Edits to a nanobody against a DUF2513 domain-containing protein

The surface covered by the nanobody had two parts: an exposed strand edge bearing isoleucines, and a neighbouring helical stretch interrupted by an acidic loop. It belonged to a DUF2513 domain-containing protein from Alteromonadaceae. All structures and outcomes described here were computed, not measured.

Target sequence: MKPNIEYTAQILDKFESCEQPQLSFVELWNSFVLQEDSNEFVFHFRLLVENGLISRHDMISRPISSLGLHYSSPSDITIFDAQLRLTQQGHDFAKALNNREVLAKLKDGFKEAPFKVIFDGSQQLLTHFFKKKIDSLTAE

Starting nanobody: QVQLQESGGGLVQAGGSLRLSCAASGSVSSLDGMGWYRQAPGKQREFVAISHGKERVTAGSVKGRFTISRDNAKNTVYLQMNSLEPEDTAVYYCNVGTKKGRYWGQGTQVTVSA

This is the structural model for those sequences.
């Protein structure tokens, strides 16, 4: 399975659209693991935690069972109502992926580049578009 | 359209057991996840358990006490509830997923007395 940037953006947006500063893991699971197996969600969730984008509300990111996902066997899953948050990097990435132009430029690159390259590129692209907007507003 | 028929609720003393059943009928060829949610008075509806493909997923609050099982030939999902506690008192809703959306049962009351 390869990372999907649009799917990643949807997960991060769930946190951004929540009025509370925290999101229940069970609620997140139910939003993404309703009609299909858990493979795509778990793959992306683990990547987001591993890369420091999502943590527990008290800033713990290990083990993953503390974030609400526990396996007794590959097919016997227990989920707990852990409270999760985006880290600062998580918010920064979410902001970049909510920009349509940034997302469009990154859409295929996520499949072929290391996460750090995609993340750094997203931040550079977002900075570029913000600078361009500021220049147009100040009419230089 | 999917129709759901729930059964097995009722009144039970703490420490007792109940088995809930939910039979799906109608357009059942695309059923995938079948499971249970519950709602206590004044609280939000909460996840209990779901049987989804080869996976079963259980809320930690009921793990070890509640067991989900499924009979695919009958399109029926079961929730075996053991060691019941007063805090398990709620309306239990069957939920099934299809490619076209989610379907909810009307709910069955479970009341656990001290």
């Amino acid at each position: 399975m390869k990372p999907n940037i649009e799917y990643t953006a949807q997960i991060l947006d769930k946190f951004e659209s929540c009025e509370q500063p925290q999101l229940s893991f069970v609620e997140l699971w139910n939003s993404f693991v309703l009609q299909e197996d858990s493979n795509e969600f778990v793959f992306h969730f683990r990547l987001l935690v591993e890369n420091g984008l999502i943590s527990r509300h008290d800033m713990i990111s290990r083990p993953i069972s503390s974030l609400g996902l526990h396996y007794s066997s590959p097919s016997d899953i227990t989920i707990f109502d852990a409270q999760l948050r985006l880290t600062q990097q998580g918010h920064d990435f979410a902001k970049a992926l909510n920009n349509r132009e940034v997302l469009a430029k990154l859409k295929d690159g996520f499949k072929e580049a290391p996460f750090k390259v995609i993340f750094d590129g997203s931040q550079q692209l977002l900075t570029h578009f913000f600078k361009k907007k500021i220049d147009s507003l100040t009419a230089e | 359209q999917v129709q759901l028929q729930e059964s097995g609720g009722g009144l039970v003393q703490a420490g007792g057991s109940l088995r809930l059943s939910c039979a799906a009928s109608g357009s059942v060829s695309s059923l995938d996840g079948m499971g249970w949610y519950r709602q206590a008075p004044g609280k939000q509806r909460e996840f209990v358990a779901i049987s989804h493909g080869k996976e079963r997923v259980t809320a930690g609050s009921v793990k070890g006490r509640f067991t989900i099982s499924r009979d695919n030939a009958k399109n029926t999902v079961y929730l075996q509830m053991n060691s019941l506690e007063p805090e398990d008192t709620a309306v239990y809703y069957c939920n099934v997923g299809t490619k076209k959306g989610r379907y909810w049962g009307q709910g069955t009351q479970v009341t656990v007395s001290a």

Numbering ran sequentially along each chain, without an antibody scheme. At the start, binder Arg56 and Thr58 in CDR2 and framework Gly60 paired backbone to backbone with target Ser75, Ile77 and Ile79. Binder Val57 rested against target Trp29, Ile77 and Ile79, while binder Arg56 and Lys63 formed salt bridges with target Asp76. Each variant was made from, and compared with, the best design so far, called the template.

The first variant combined K54S, R56P and A59G in CDR2, and the predicted result was a large loss of binding. Binder Lys54 and Ala59 had only grazed the target, whereas Arg56 had supplied both strand pairing and a salt bridge. The variant could not be placed reliably. Proline lacks a backbone amide hydrogen and may have disrupted the pairing, although its effect was not isolated.

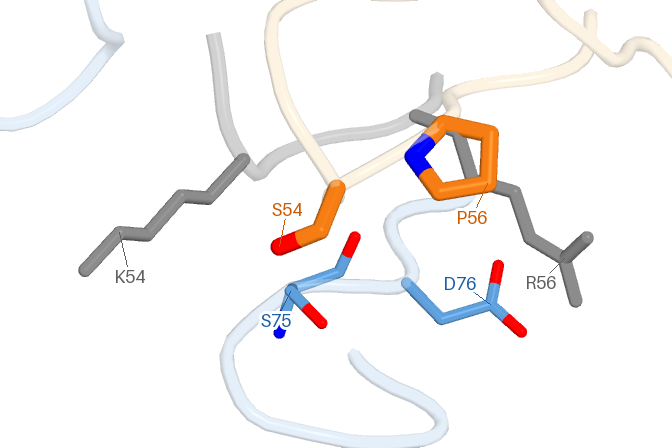
R56P and K54S laid onto the template's pose near target Ser75 and Asp76, with old side chains gray, new ones orange and target residues blue. Only one of the repeated predictions is pictured each time, with dashes for its possible hydrogen bonds; the text counts only contacts that most of the models share.

In the predictions, R56K with R102W appeared to compromise binding severely. Binder Arg102, in CDR3, had lightly brushed target Asn30, Leu34 and Gln35. Lysine kept the charge at position 56 and tryptophan put a bulky ring at 102, but without a dependable model of the complex, the contacts could not explain the decline.

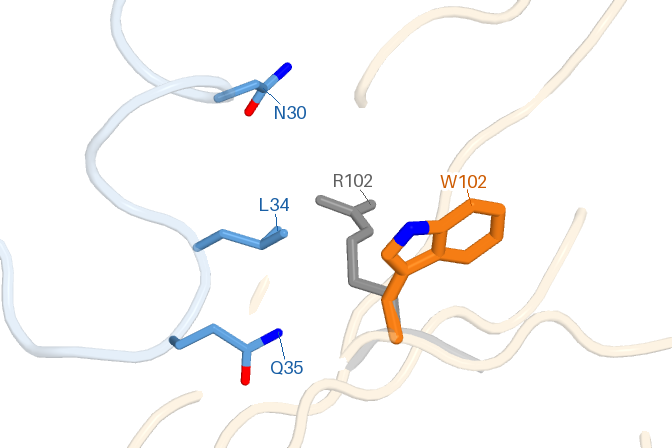
R102W laid onto the template's pose beside target Asn30, Leu34 and Gln35.

For V57I with G97K, predicted affinity improved over the template. Binder Ile57 kept the contacts with target Trp29, Ile77 and Ile79 while offering that hydrophobic patch an extra carbon. In CDR3, where glycine had made no lasting contact, Lys97 formed a salt bridge with target Asp37. The pose shifted, bringing binder Tyr37 onto target Val33 and Leu34, while binder Phe47 left target Ile79 and binder Glu55 lost its hydrogen bonds to target Ser38. Either edit could have contributed, and both were carried forward.

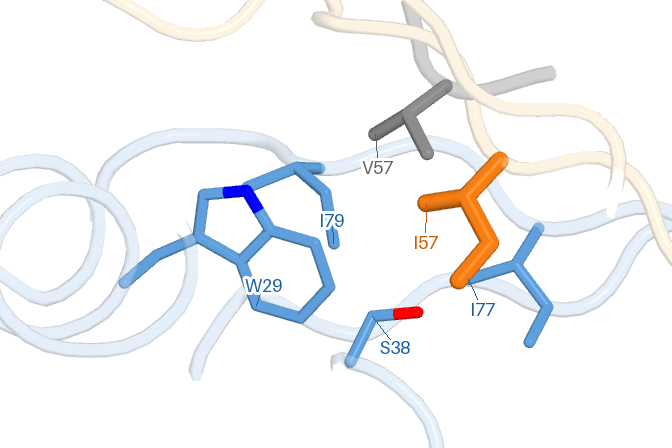
V57I among target Trp29, Ser38, Ile77 and Ile79.

The variant with E55N and R102K was predicted to bind about as strongly as the template. Binder Asn55 lay against target Ser75, as glutamate had in the shifted pose. Binder Lys102 kept arginine's hydrogen bonds to the backbone of target Val33 and Glu36, lost the one to Leu34 and touched Gln35. These seemed roughly equivalent exchanges, and neither was kept.

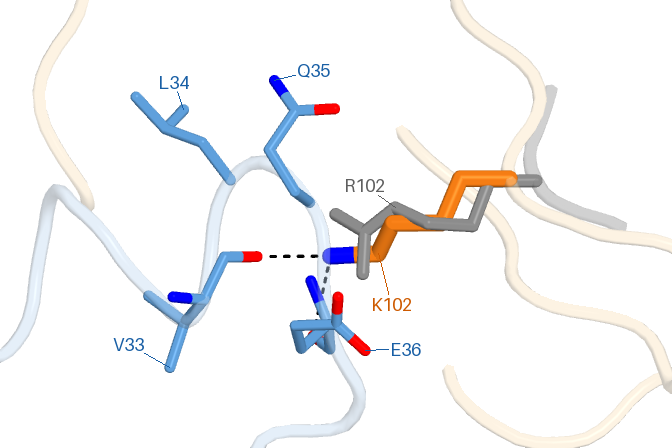
R102K beside target Val33, Leu34, Gln35 and Glu36.

Against the target, the H52R and E55Q variant performed better than the template in the calculations. In CDR2, His52 had hydrogen bonded to target Asn39, and Arg52 instead formed a salt bridge with target Asp37. Binder Gln55 stayed against target Ser75, although binder Arg56 lost its packing against target Asp76. Adding a positive charge and removing a negative one plausibly suited this acidic surface. The variant became the template.

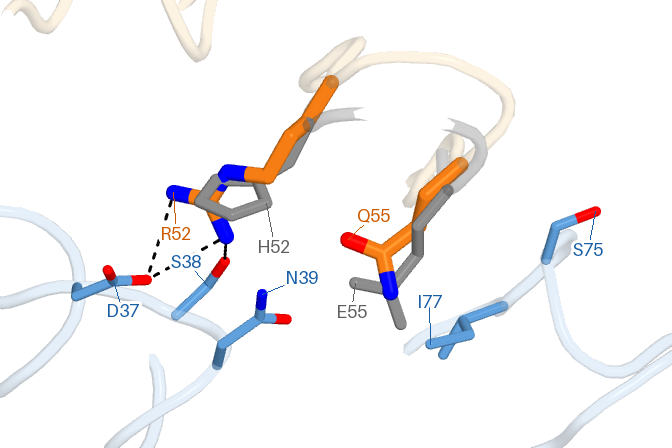
E55Q and H52R with target Asp37, Ser38, Asn39, Ser75 and Ile77.

When the binder took on R52K, R56H and K97N, the computed result was a loss of binding. Binder Lys52 preserved the salt bridge to target Asp37, and binder His56 preserved the strand pairing. However, the bridges from binder position 56 to target Asp76 and from binder position 97 to target Asp37 disappeared. Weaker charge pairing was a likely cause.

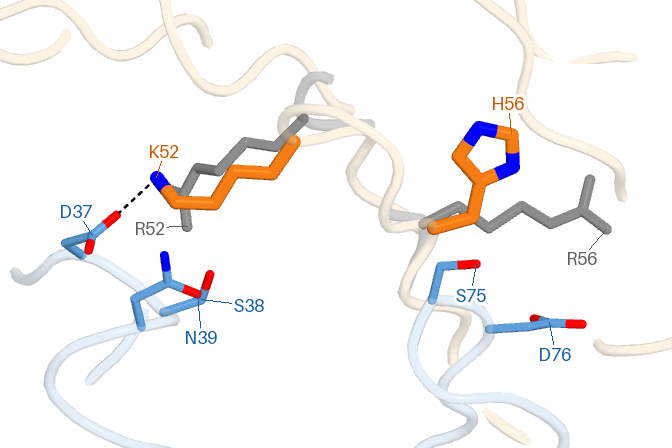
R56H and R52K with target Asp37, Ser38, Asn39, Ser75 and Asp76.

As modelled, R56L with R102Y appeared to weaken binding greatly. Binder Leu56 retained the backbone hydrogen bonds but had no charge to offer target Asp76. Binder Tyr102 lay against target Gln35 and Glu36 and hydrogen bonded to the backbone of Asp37 in place of Val33. Binder Phe47 also lost contact with target Val33, so the cost could have arisen on either side of the site.

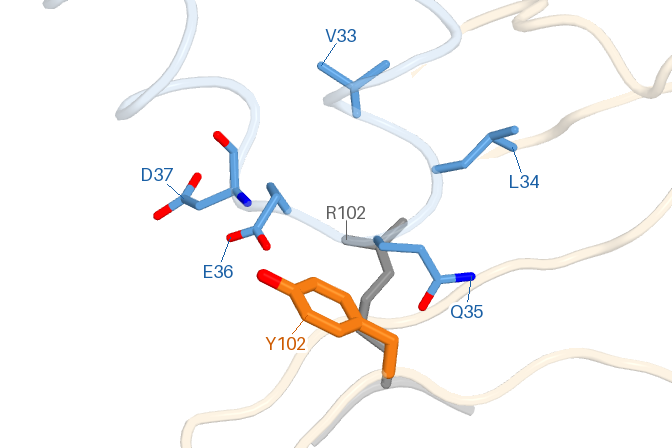
R102Y along the target stretch from Val33 to Asp37.

With D32E and G33E in CDR1 and R102S in CDR3, computed affinity rose above the template's. Binder Glu33 hydrogen bonded to the side chain and backbone of target Ser38, where glycine had made no steady contact. The small Ser102 gave up arginine's hydrogen bond to the backbone of target Val33, and binder Lys97 gained one there. Binder Phe47 and Gln55 also reached target Ile79 and Ile77, respectively. These gains apparently outweighed any repulsion from having both binder Glu32 and Glu33 near target Asp37. All three edits entered the template.

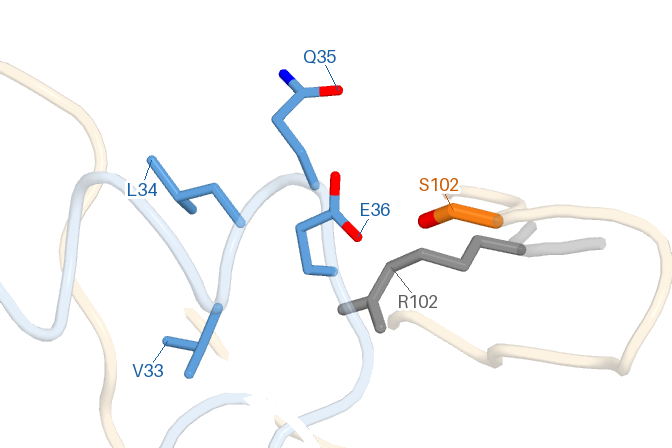
R102S beside target Val33, Leu34, Gln35 and Glu36.

The I50Y and K54Q variant was expected to bind less strongly than the template. In CDR2, Ile50 had only skimmed target Trp29 and Ser38, and the larger tyrosine pressed against target Val33. Despite some new contacts nearby, binder framework residues Tyr37, Arg45 and Phe47 lost their packing against target Val33, Leu34 and Ile79, respectively. Binder position 54 remained peripheral, which suggested that the new ring had crowded out useful neighbours.

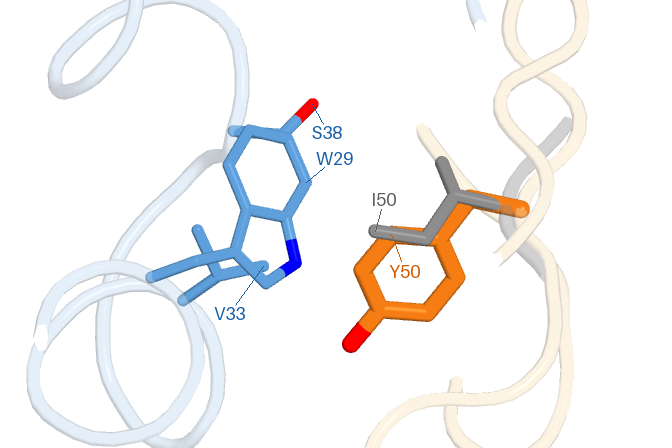
I50Y near target Trp29, Val33 and Ser38.

The variant carrying R52K and K97G performed far worse than the template in the predictions. Binder Lys52 still bridged to target Asp37 but no longer touched Asn39. Glycine at binder position 97 lost both the hydrogen bond to the backbone of target Val33 and the packing along Glu36 and Asp37. Removing that long side chain looked like the larger cost, though the edits were not tested separately.

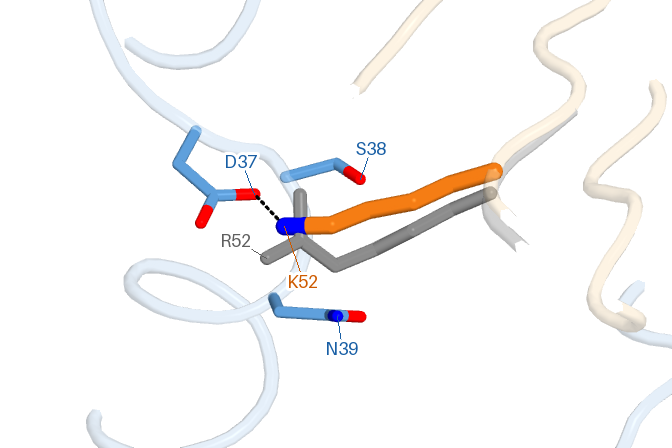
R52K beside target Asp37, Ser38 and Asn39.

Giving the binder I57M and K97N led to a large predicted loss of binding. Methionine replaced the branched side chain that had sat against target Trp29, Ile77 and Ile79, and asparagine lacked lysine's reach and charge. No trustworthy pose emerged, so the new contacts and each edit's share of the loss remained unknown.

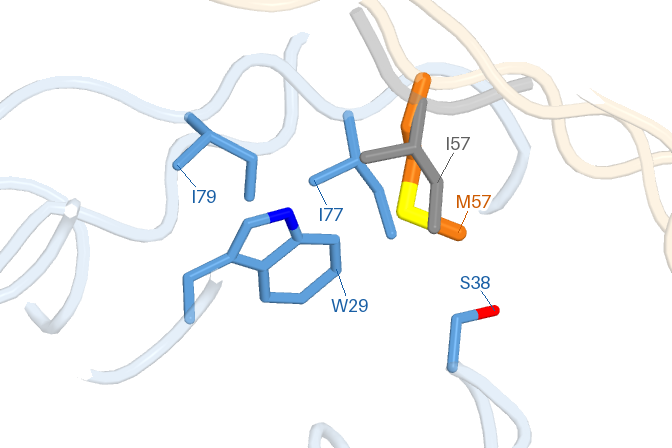
I57M laid onto the template's pose among target Trp29, Ser38, Ile77 and Ile79.

By the calculations, I50Y with S102Y appeared to compromise binding. Where serine had scarcely reached the target, binder Tyr102 met target Gln35 and Glu36 and hydrogen bonded to the backbone of Asp37. Binder Tyr50 again settled on target Val33, and binder Tyr37, Arg45 and Phe47 lost the same packing as before. That repetition with a different partner edit strengthened the inference that tyrosine was too bulky at position 50.

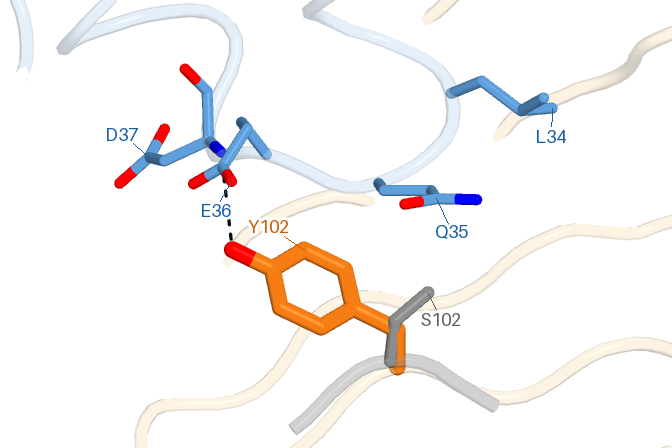
S102Y beside target Leu34, Gln35, Glu36 and Asp37.

For E33K, R56L and I57F together, modelled affinity declined from the template. Binder Lys33 exchanged the hydrogen bonds to target Ser38 for one to the backbone of Val33, while binder Tyr37 lost its packing there and binder Lys97 its hydrogen bond. Binder Leu56 gave up the salt bridge to target Asp76. Binder Phe57 kept target Trp29 and Ile77 but touched Ser38 instead of Ile79. With so many changes, no single edit could be blamed.

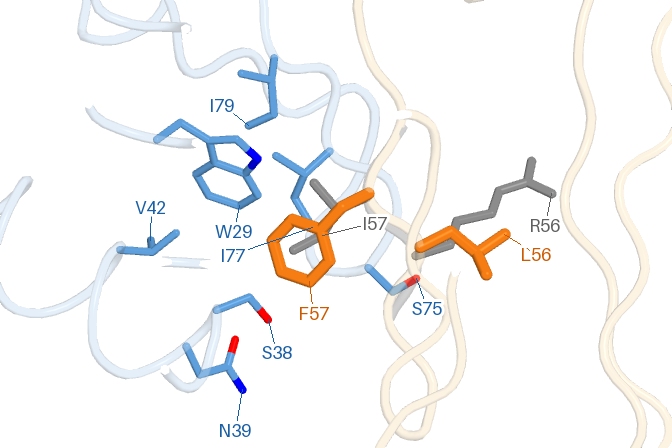
I57F and R56L with target Trp29, Ser38, Asn39, Val42, Ser75, Ile77 and Ile79.

The K54I and K97I variant was computed to bind less strongly than the template. Binder Ile54 made firmer contact with target Ser75. Binder Ile97, however, hardly reached target Glu36 and Asp37, and its side chain could not hydrogen bond to the backbone of Val33. A shorter, nonpolar residue seemed a poor match for the acidic loop.

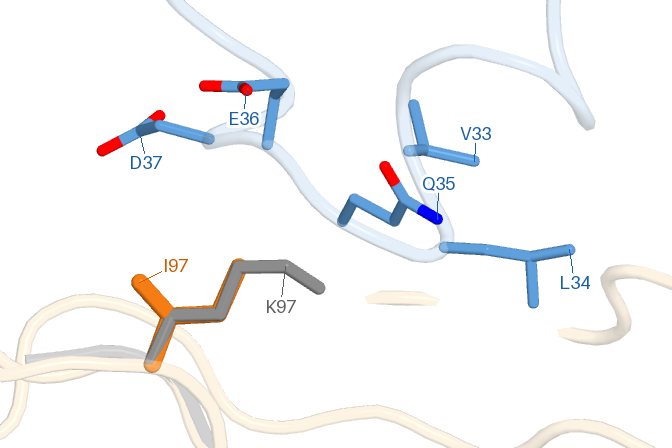
K97I along the target stretch from Val33 to Asp37.

Against the target, the R52Q and K97F variant was predicted to perform far worse than the template. Neither new side chain held a stable contact, so the acidic loop lost both of these positively charged partners. The pose moved, separating binder Gln55 from target Ile77 and breaking the salt bridge from binder Arg56 to target Asp76. This suggested that the loop contacts also helped to position the binder along the strand.

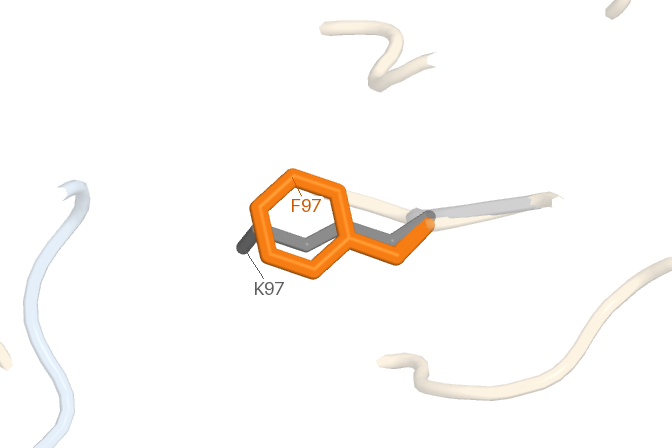
K97F with the template laid onto the variant's pose, where no target residue lay close enough to be drawn.

When the binder took on R52F, R56K and T58I, the result was essentially no change in predicted binding. Binder Phe52 stayed against target Asn39 without the salt bridge to Asp37. Binder Lys56 and Ile58 maintained the strand pairing, but neither Lys56 nor binder Lys63 bridged to target Asp76. Instead, Ile58 packed against target Thr78 and Lys63 hydrogen bonded to it, which may have compensated. The lost salt bridges therefore appeared dispensable in this combination. The template was retained.

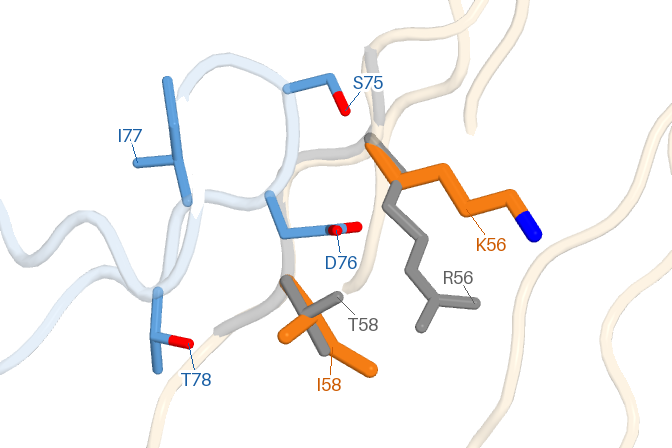
R56K and T58I along target Ser75, Asp76, Ile77 and Thr78.

The best design overall carried D32E, G33E, H52R, E55Q, V57I, G97K and R102S. It was predicted to bind far better than the starting nanobody, and its interface was modelled with confidence.

Final nanobody: QVQLQESGGGLVQAGGSLRLSCAASGSVSSLEEMGWYRQAPGKQREFVAISRGKQRITAGSVKGRFTISRDNAKNTVYLQMNSLEPEDTAVYYCNVKTKKGSYWGQGTQVTVSA

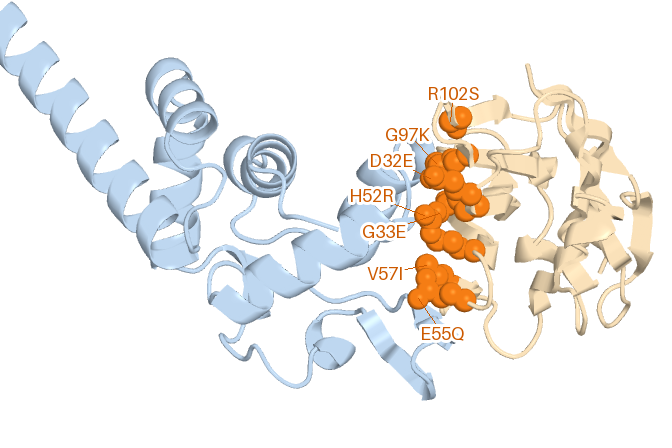
The whole final complex, with the target pale blue, the binder pale orange and the side chains that differ from the start as orange spheres.

Taken together, the predictions favored a binder that paired its backbone at positions 56, 58 and 60 with target Ser75, Ile77 and Ile79, and set a branched hydrophobic residue, Ile57, against target Trp29 and those isoleucines. Binder framework residues Tyr37, Arg45, Phe47 and Trp104 covered the target helix around Trp29, Val33 and Leu34. At the acidic loop, the most consistent preference was for a long, positive lysine at binder position 97, since every variant that replaced it fared worse, though always alongside other edits. The favored combination also included binder Glu33 hydrogen bonding to target Ser38, a neutral Gln55 and a small Ser102. Arginines at binder positions 52 and 56 suited target Asp37 and Asp76, although one variant matched the template without them.

The predictions disfavored variants with tyrosine at binder position 50, an uncharged residue at 56, methionine or phenylalanine at 57, or an aromatic ring at 102. Each of these was seen only in combination with other edits, so the firmest cautions were the recurring ones, above all against crowding the framework contacts from position 50 and against giving up Lys97.